# Designing a minibinder for ribosome-binding factor A

A histidine at the end of a helix marks this site on bacterial ribosome-binding factor A. Nearby lie an open strand edge and a second, partly hydrophobic helix. All structures and outcomes here are a model's predictions, plausible but untested by experiment.

Target sequence: MPRRERVAEAIKKEVSLIIHDELKDPRIGFVTITRVELSPDLRNAKIYYSVLGKEESHKKTKLVLDSALGYVRSLVAQRLNMRFATELMFHEDRSTEYSVHIEEIINEIKEQHGDK

Starting binder, 63 residues: MKWSSEEELFEIAIEIARKYIEIAKEKGIDDFYIIFTIDGERVAVHVVDGKVVEIHVSKEEEQ

Predicted structure:
Amino acid sequence: MPRRERVAEAIKKEVSLIIHDELKDPRIGFVTITRVELSPDLRNAKIYYSVLGKEESHKKTKLVLDSALGYVRSLVAQRLNMRFATELMFHEDRSTEYSVHIEEIINEIKEQHGDK
Amino acid sequence: MKWSSEEELFEIAIEIARKYIEIAKEKGIDDFYIIFTIDGERVAVHVVDGKVVEIHVSKEEEQ
């Protein structure tokens, strides 16, 4: 596997786990990490994400991810043992967001199991 | 209204992944992570080639 692809996959994994483990902000509702585009010199990565939900959820998630960017970059560099910190930017991919109604799925499953 | 077990949370995660797999196939995305929070539980679902390969739940403490 080419090094660029290995590093891009590693960044995708570590960013996803950092969001899972380290970003405790509950305003991160439903986010999907789909792709990392890494520059040939490995110094710049564009992290594609999508948000499932209402426009308000998109805005909240963007704010949280953008404000955490420096923290995420630091942790990625540490976990990958890189000699430099790859610059990261989050890029929202809205092409996949409009066909899933997550809140309805959650409510239906909770009703099947809960006391409503 | 609280989910009654870890099984309910996994069921939600799988159903969300199932729907997103259809979208991902149309876009050629075959390896992705879905991260969400339900009732204080942070969940990450790793999907590869239309299959859920891992589900991570980060929660044991409630504060």

Each mutant is built on and compared with the template, the best design so far. Edits come in groups, so individual explanations are inferences. Residues belong to the binder unless assigned to the target.

## Mutant 1

The edits are Ile35 to Leu and Val57 to Gly. Ile35 rests against target Ser16, Ile19 and His20, while Val57 only brushes that histidine. If you make these edits, predicted binding goes down. Leu35 keeps the backbone pairing with target Val31 but trades target His20 for Val31 and Ile33. Losing two β-branched residues may loosen the binder's sheet.

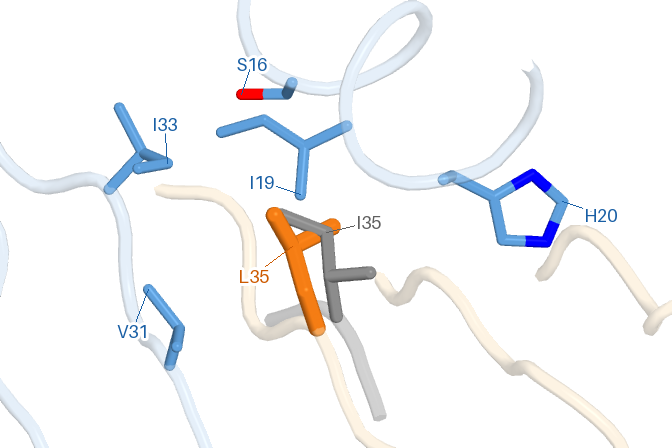
Ile35 to Leu near target Ser16, Ile19 and His20, with the old side chain gray, the new one orange and target residues blue. These views use one predicted model apiece and draw its polar contacts as dashes; the description keeps to bonds found in a majority of the models.

## Mutant 2

Phe32 to Ile comes with Tyr33 to Thr. Phe32 covers target Thr32 and Thr34; Tyr33 lies against target Lys12, Lys13 and Ser16 and pairs its backbone with target Ile33. Modelled with the target, this mutant is seemingly a far weaker binder. No reliable pose emerges, perhaps because smaller side chains cannot cover what the rings did.

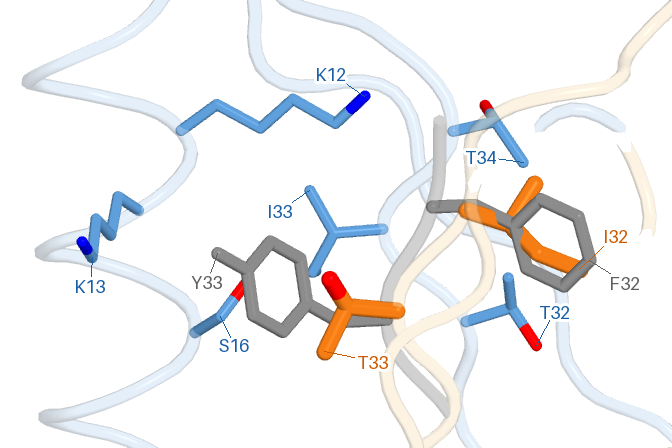
Phe32 to Ile and Tyr33 to Thr near target Lys12, Lys13, Thr32 and Thr34.

## Mutant 3

Here the edits are Tyr20 to Asp, Lys27 to Val and Ile38 to Tyr. The original residues touch, respectively, target Thr32 and Leu52, target Thr96, and target Ile106. These interface edits are predicted to strongly disfavor binding. The model cannot place the binder confidently; burying a carboxylate in place of the ring at 20 is a plausible cause.

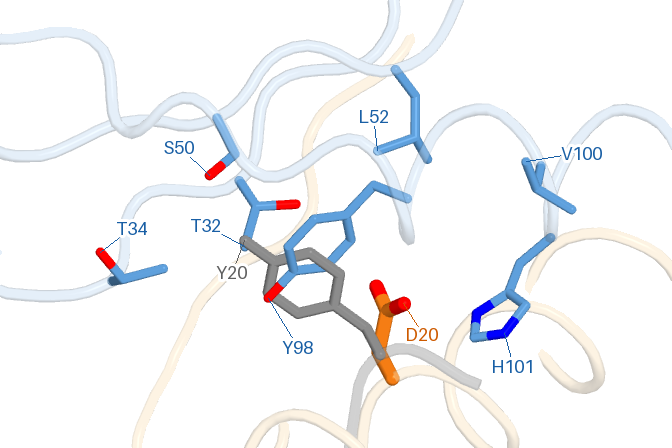
Tyr20 to Asp near target Thr32, Leu52 and Val100.

## Mutant 4

Asp31 to Ser is paired with Tyr33 to Phe. Asp31 forms a salt bridge with target Lys12, which Tyr33 also touches. The pair is predicted to improve binding, and the mutant becomes the template. Ser31 hydrogen-bonds to target Glu9 and keeps a backbone bond to target Lys12, while Phe33 retains the tyrosine's contacts. A neutral hydroxyl may suit a spot flanked by both charges.

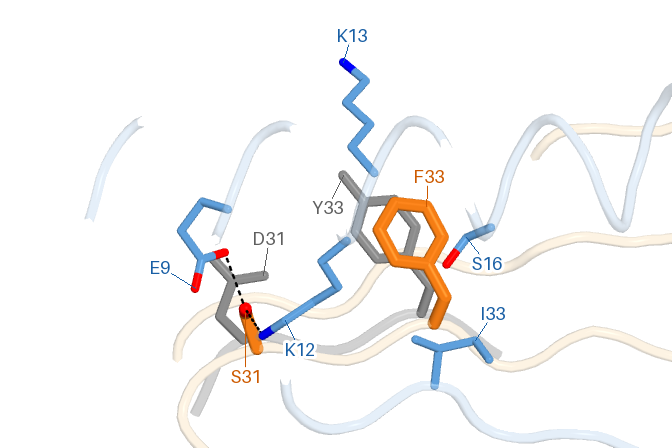
Asp31 to Ser and Tyr33 to Phe near target Glu9, Lys12 and Lys13.

## Mutant 5

This mutant combines Ser31 to Asp, Ile38 to Leu and Val52 to Ile. Ser31 bonds to target Glu9 and Lys12, Ile38 meets target Ile106, and Val52 has no steady partner. With these edits, computed binding falls. Leu38 keeps its contact, but Asp31 loses both bonds without recovering the salt bridge, possibly repelled by target Glu9.

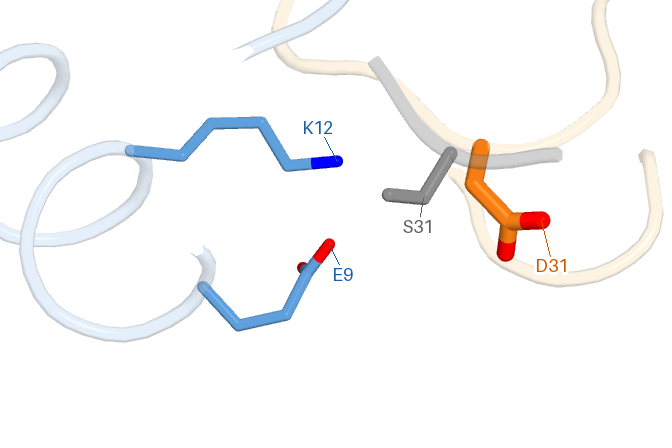
Ser31 to Asp beside target Glu9 and Lys12.

## Mutant 6

The edits are Ile12 to Val, Lys27 to Arg and Phe33 to Leu. Ile12 sits against target Ile106 and Ile109, Lys27 against target Thr96, and Phe33 against target Lys12, Lys13 and Ser16. The modelled mutant looks a much weaker binder. Its placement is uncertain. Leucine may be a poor substitute for a flat ring across the lysine stems, and valine shortens a hydrophobic contact.

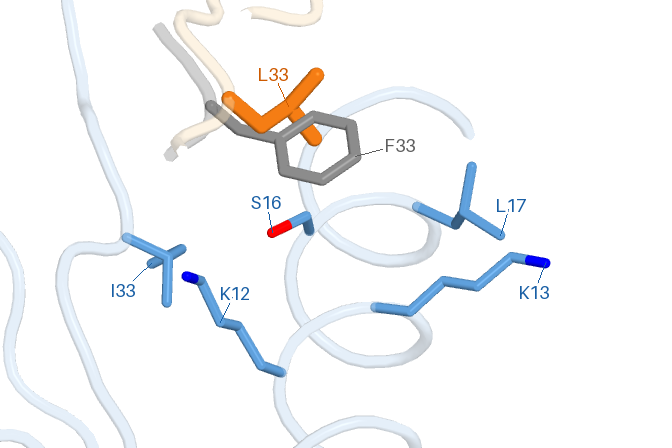
Phe33 to Leu near target Lys12, Lys13 and Ser16.

## Mutant 7

Ser31 to His accompanies His56 to Asn and Val57 to Asn. Ser31 bonds to target Glu9, His56 touches target Leu17 and His20, and Val57 grazes the latter. Together the edits are expected to disfavor binding heavily. His31 loses the bond to target Glu9, and Asn56 hardly reaches the target. Two asparagines may also weaken their strand.

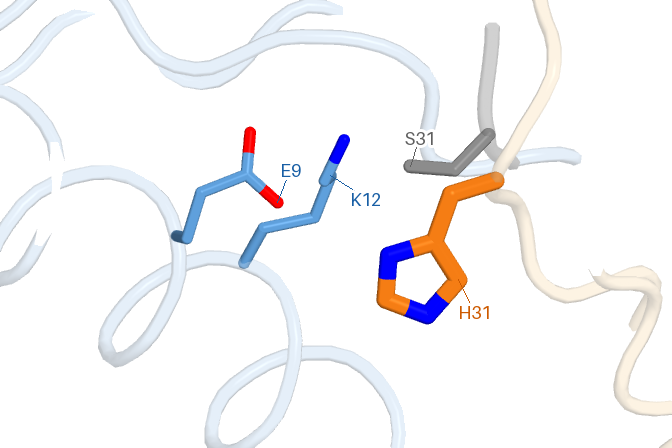
Ser31 to His beside target Glu9 and Lys12.

## Mutant 8

This mutant carries Ala44 to Leu, His56 to Arg and Val57 to Leu. All three old residues lie by target His20, and His56 also touches target Leu17. The combination strengthens predicted binding, and is carried forward. Leu44 reaches target Ser16 and Leu17 as well as His20, apparently filling space that alanine leaves empty. Arg56 and Leu57 keep their predecessors' contacts.

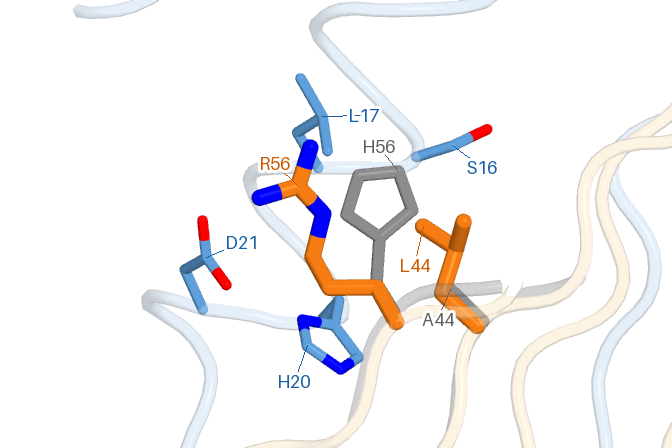
Ala44 to Leu and His56 to Arg near target Ser16, Leu17 and His20.

## Mutant 9

The edits are Ile23 to Asp, Ser31 to Tyr and Ile34 to Glu. The isoleucines lie on target Tyr98 and Phe30 respectively, and Ser31 bonds through its backbone to target Lys12. If you make these edits, predicted binding drops sharply. No dependable pose remains, plausibly because two charges now face aromatic surfaces.

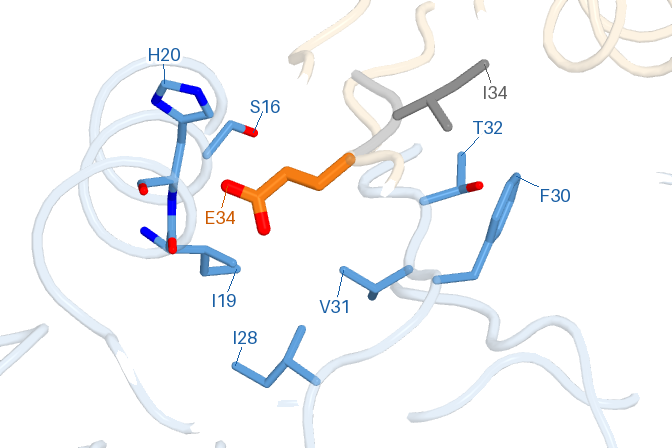
Ile34 to Glu near target Phe30, overlaid on the template's pose.

## Mutant 10

Ile12 to Arg joins Ile23 to Lys and Leu57 to Ile. Ile12 contacts target Ile106 and Ile109, Ile23 contacts target Tyr98, and Leu57 skims target His20. As modelled, this is seemingly a far poorer binder. The pose shifts, and neither Arg12 nor Lys23 finds a steady partner. These hydrophobic patches appear unsuited to charged side chains.

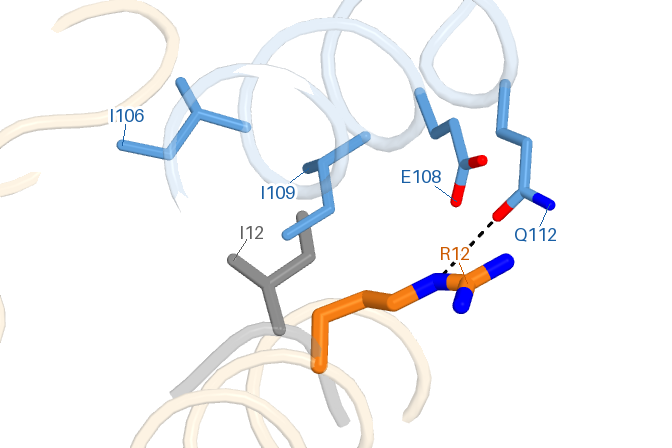
Ile12 to Arg near target Ile106 and Ile109.

## Mutant 11

The edits are Glu15 to Asp, Ile16 to Arg and Phe33 to Asn. Glu15 touches target Ile105 and Ile109, Ile16 target Phe30 and Ile102, and Phe33 target Lys12, Lys13 and Ser16. The set is predicted to work strongly against binding. The complex has no convincing arrangement, perhaps because a charge enters a hydrophobic cluster while the ring at 33 disappears.

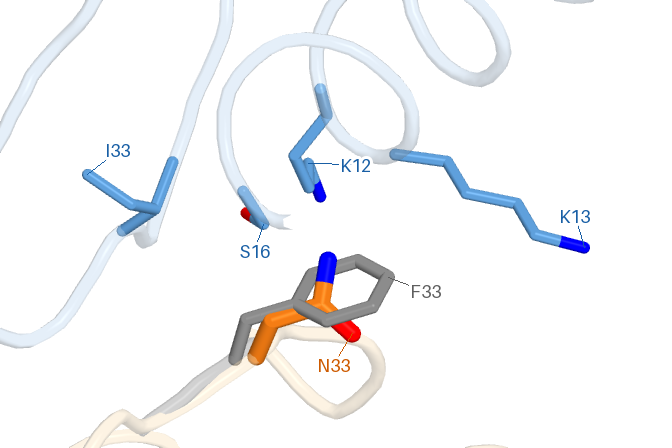
Phe33 to Asn near target Lys12, Lys13 and Ser16, overlaid on the template's pose.

## Mutant 12

Glu8 to Asp comes with Ile35 to Val and Thr37 to Val. Glu8 touches target Ile109, Lys110 and His113; Ile35 touches target Ser16, Ile19, His20 and Val31; Thr37 pairs with target Gly29. The edits are expected to impair binding. Backbone pairing survives, but Asp8 retains only target His113 and Val35 packs only against target Ile19 and His20. Shorter side chains may simply cover too little.

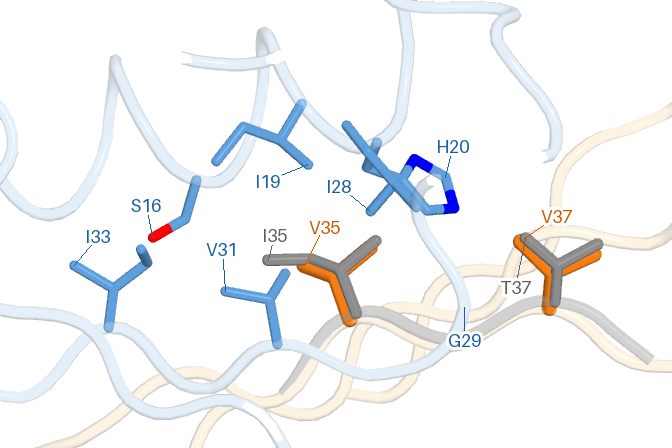
Ile35 to Val and Thr37 to Val near target Ile19, His20, Gly29 and Val31.

## Mutant 13

The edits are Ser4 to Pro, Glu15 to Lys and Ala24 to Leu. Only Glu15 has steady partners, target Ile105 and Ile109. If you make these edits, predicted binding goes up, giving a new template. Lys15 keeps both contacts and adds a salt bridge to target Glu108, so the charge reversal may relieve repulsion. Leu24 makes only glancing contacts and Pro4 none that last, but Trp3 now meets target Ile106 and Lys110.

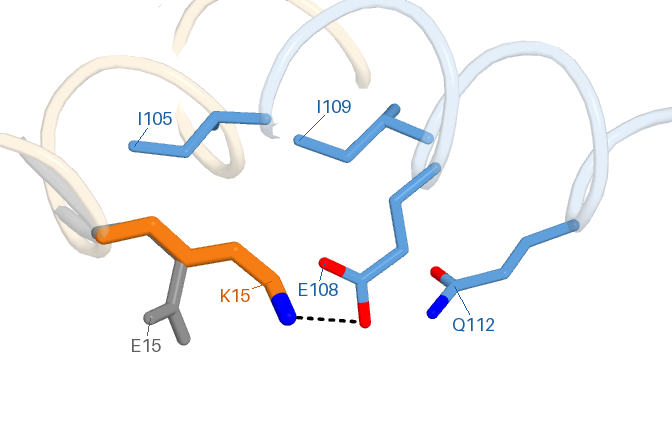
Glu15 to Lys near target Ile105, Glu108 and Ile109.

## Mutant 14

This mutant has Ile16 to Ala, Tyr20 to Phe and Leu44 to Ile. Ile16 touches target Phe30, Ile102 and Ile105; Tyr20 target Phe30, Thr32, Tyr98 and Val100; Leu44 target Ser16, Leu17 and His20. The modelled complex suggests a weaker binder. Ala16 keeps only target Phe30, likely leaving a gap. Phe20 exchanges target Phe30 and Val100 for Leu52, while Ile44 preserves its contacts.

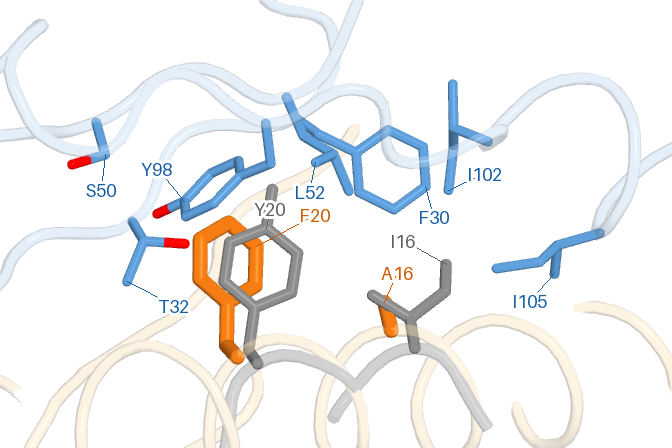
Ile16 to Ala and Tyr20 to Phe near target Phe30, Thr32 and Ile102.

## Mutant 15

The edits are Trp3 to Ala, Leu24 to Ser and Arg42 to Gly. Trp3 covers target Ile106, Ile109 and Lys110, and Leu24 grazes the target. Arg42 rests on target His20 and hydrogen-bonds to the target backbone at Ile19, Leu23 and Asp25. These edits are predicted to disfavor binding. Ala3 and Ser24 have no steady partners and Gly42 scarcely any contact, so lost packing and lost hydrogen bonds could both contribute.

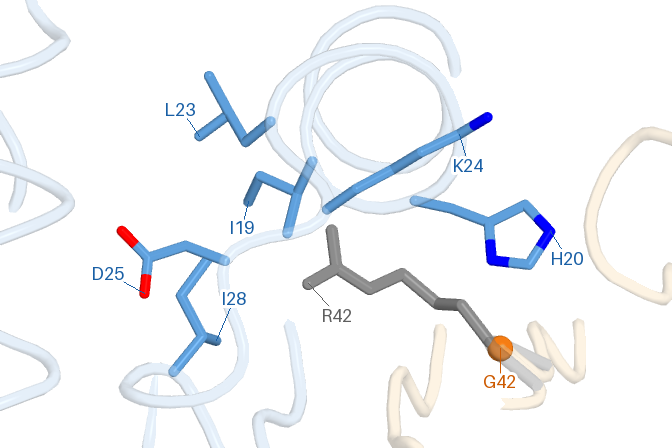
Arg42 to Gly near target Ile19, His20, Leu23 and Asp25.

## Mutant 16

Met1 to Ile accompanies Ile34 to Lys and Ile35 to Tyr. Met1 touches target Lys116, Ile34 target Phe30, and Ile35 target Ser16 and Ile19. The edits severely impair modelled binding. No trustworthy pose results. Lysine brings charge to an aromatic contact, and tyrosine may be too bulky beside the paired strands.

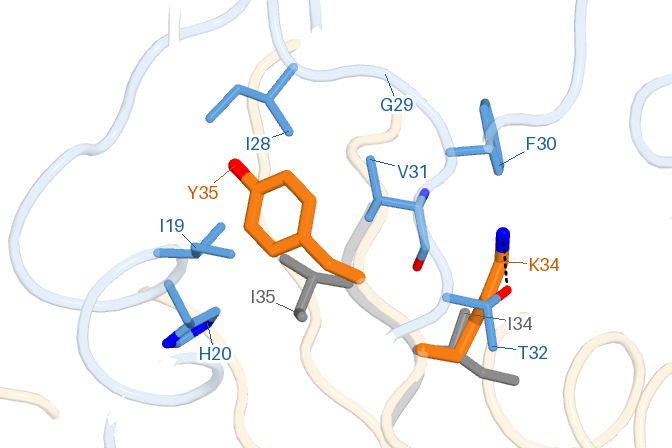
Ile34 to Lys and Ile35 to Tyr near target Ile19, Phe30 and Val31.

## Mutant 17

The edits are Ile38 to Val, Val53 to Ile and Ser58 to Lys. Ile38 meets target Ile106, Val53 has no steady partner, and Ser58 brushes target His20. With these edits, computed binding rises, and the mutant becomes the template. Val38 keeps its contact and Ile53 gains none. Lys58 lies against target His20 and Asp21, where its length and charge may help despite the nearby target Lys24.

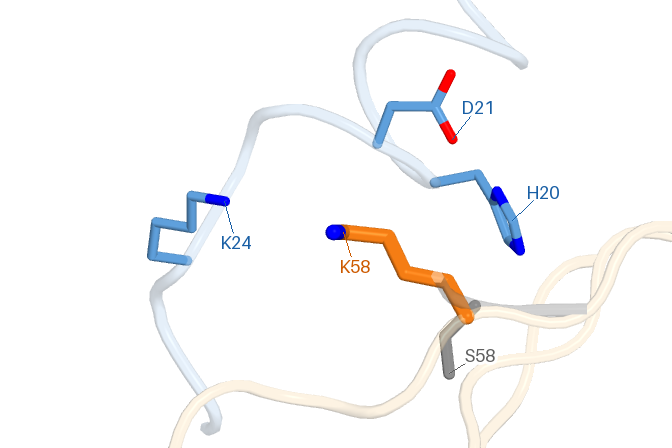
Ser58 to Lys near target His20, Asp21 and Lys24.

## Mutant 18

This mutant combines Ile29 to Lys, Ser31 to Gly and Leu44 to Phe. Ile29 touches target Thr34, Ser31 bonds to target Glu9 and Lys12, and Leu44 sits against target Ser16, Leu17 and His20. As modelled, the mutant appears a far weaker binder. Its position is unresolved; phenylalanine may overfill the space at 44, while glycine removes a hydrogen-bonding hydroxyl.

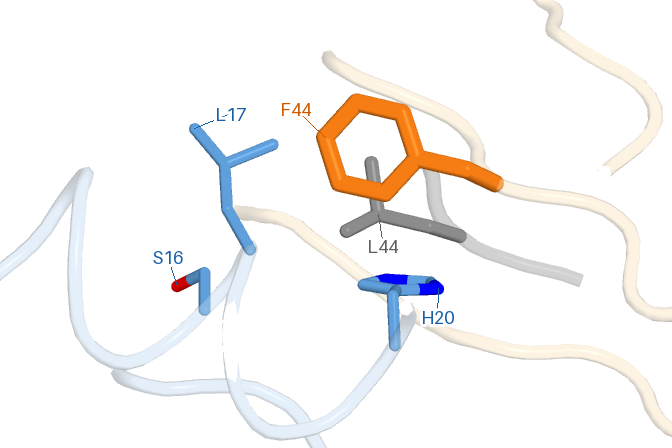
Leu44 to Phe near target Ser16, Leu17 and His20.

## Mutant 19

The edits are Met1 to His, Glu8 to Gln and Lys27 to Gln. Met1 has no steady partner, Glu8 touches target Ile109 and His113, and Lys27 touches target Thr96. The edits' predicted influence on binding is about neutral, and the template stays. His1 grazes target Lys116, and both glutamines keep the old contacts, with Gln27 adding a hydrogen bond. Charge seems dispensable at 8 and 27.

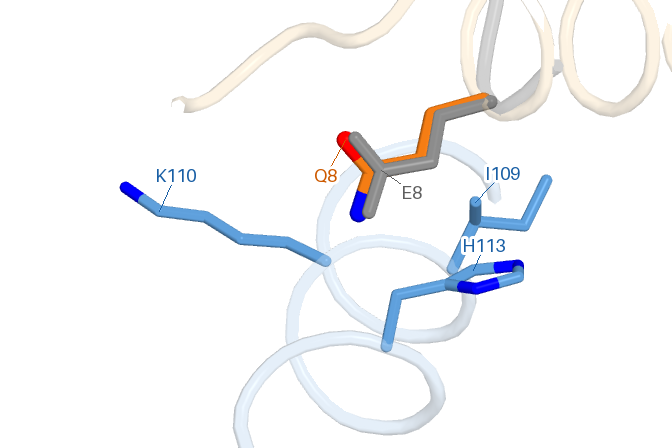
Glu8 to Gln near target Ile109, Lys110 and His113.

## The resulting design

The best design is mutant 17, which also inherits the edits of mutants 4, 8 and 13. It is predicted to bind far better than the starting binder, with a confidently modelled interface.

Its sequence: MKWPSEEELFEIAIKIARKYIEILKEKGIDSFFIIFTVDGERVLVHVVDGKVIEIRLKKEEEQ

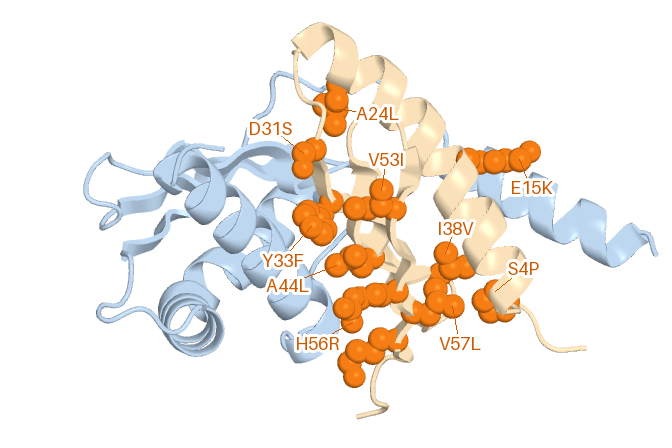
The whole final complex, with the target pale blue, the binder pale orange and side chains changed from the start as orange spheres.

## What this target wants

The predictions favor a binder strand paired with target Val31 and Ile33, carrying an aromatic ring at 33, isoleucines at 34 and 35, and a serine at 31 near target Glu9. On the binder helix, Ile12, Ile16, Tyr20 and Ile23 cover the hydrophobic surface formed by target Phe30, Tyr98, Val100, Ile102, Ile105, Ile106 and Ile109, with Trp3 extending the cover.

Around target His20, the predictions favor leucine at 44, arginine at 42 to bond with the backbone, and long basic side chains at 56 and 58. Lysine at 15 complements target Glu108.

They argue against charges at 12, 16, 20, 23 or 34, losing the ring at 33, shrinking the hydrophobic contacts, and large rings at 35 or 44. Each preference is inferred from grouped edits.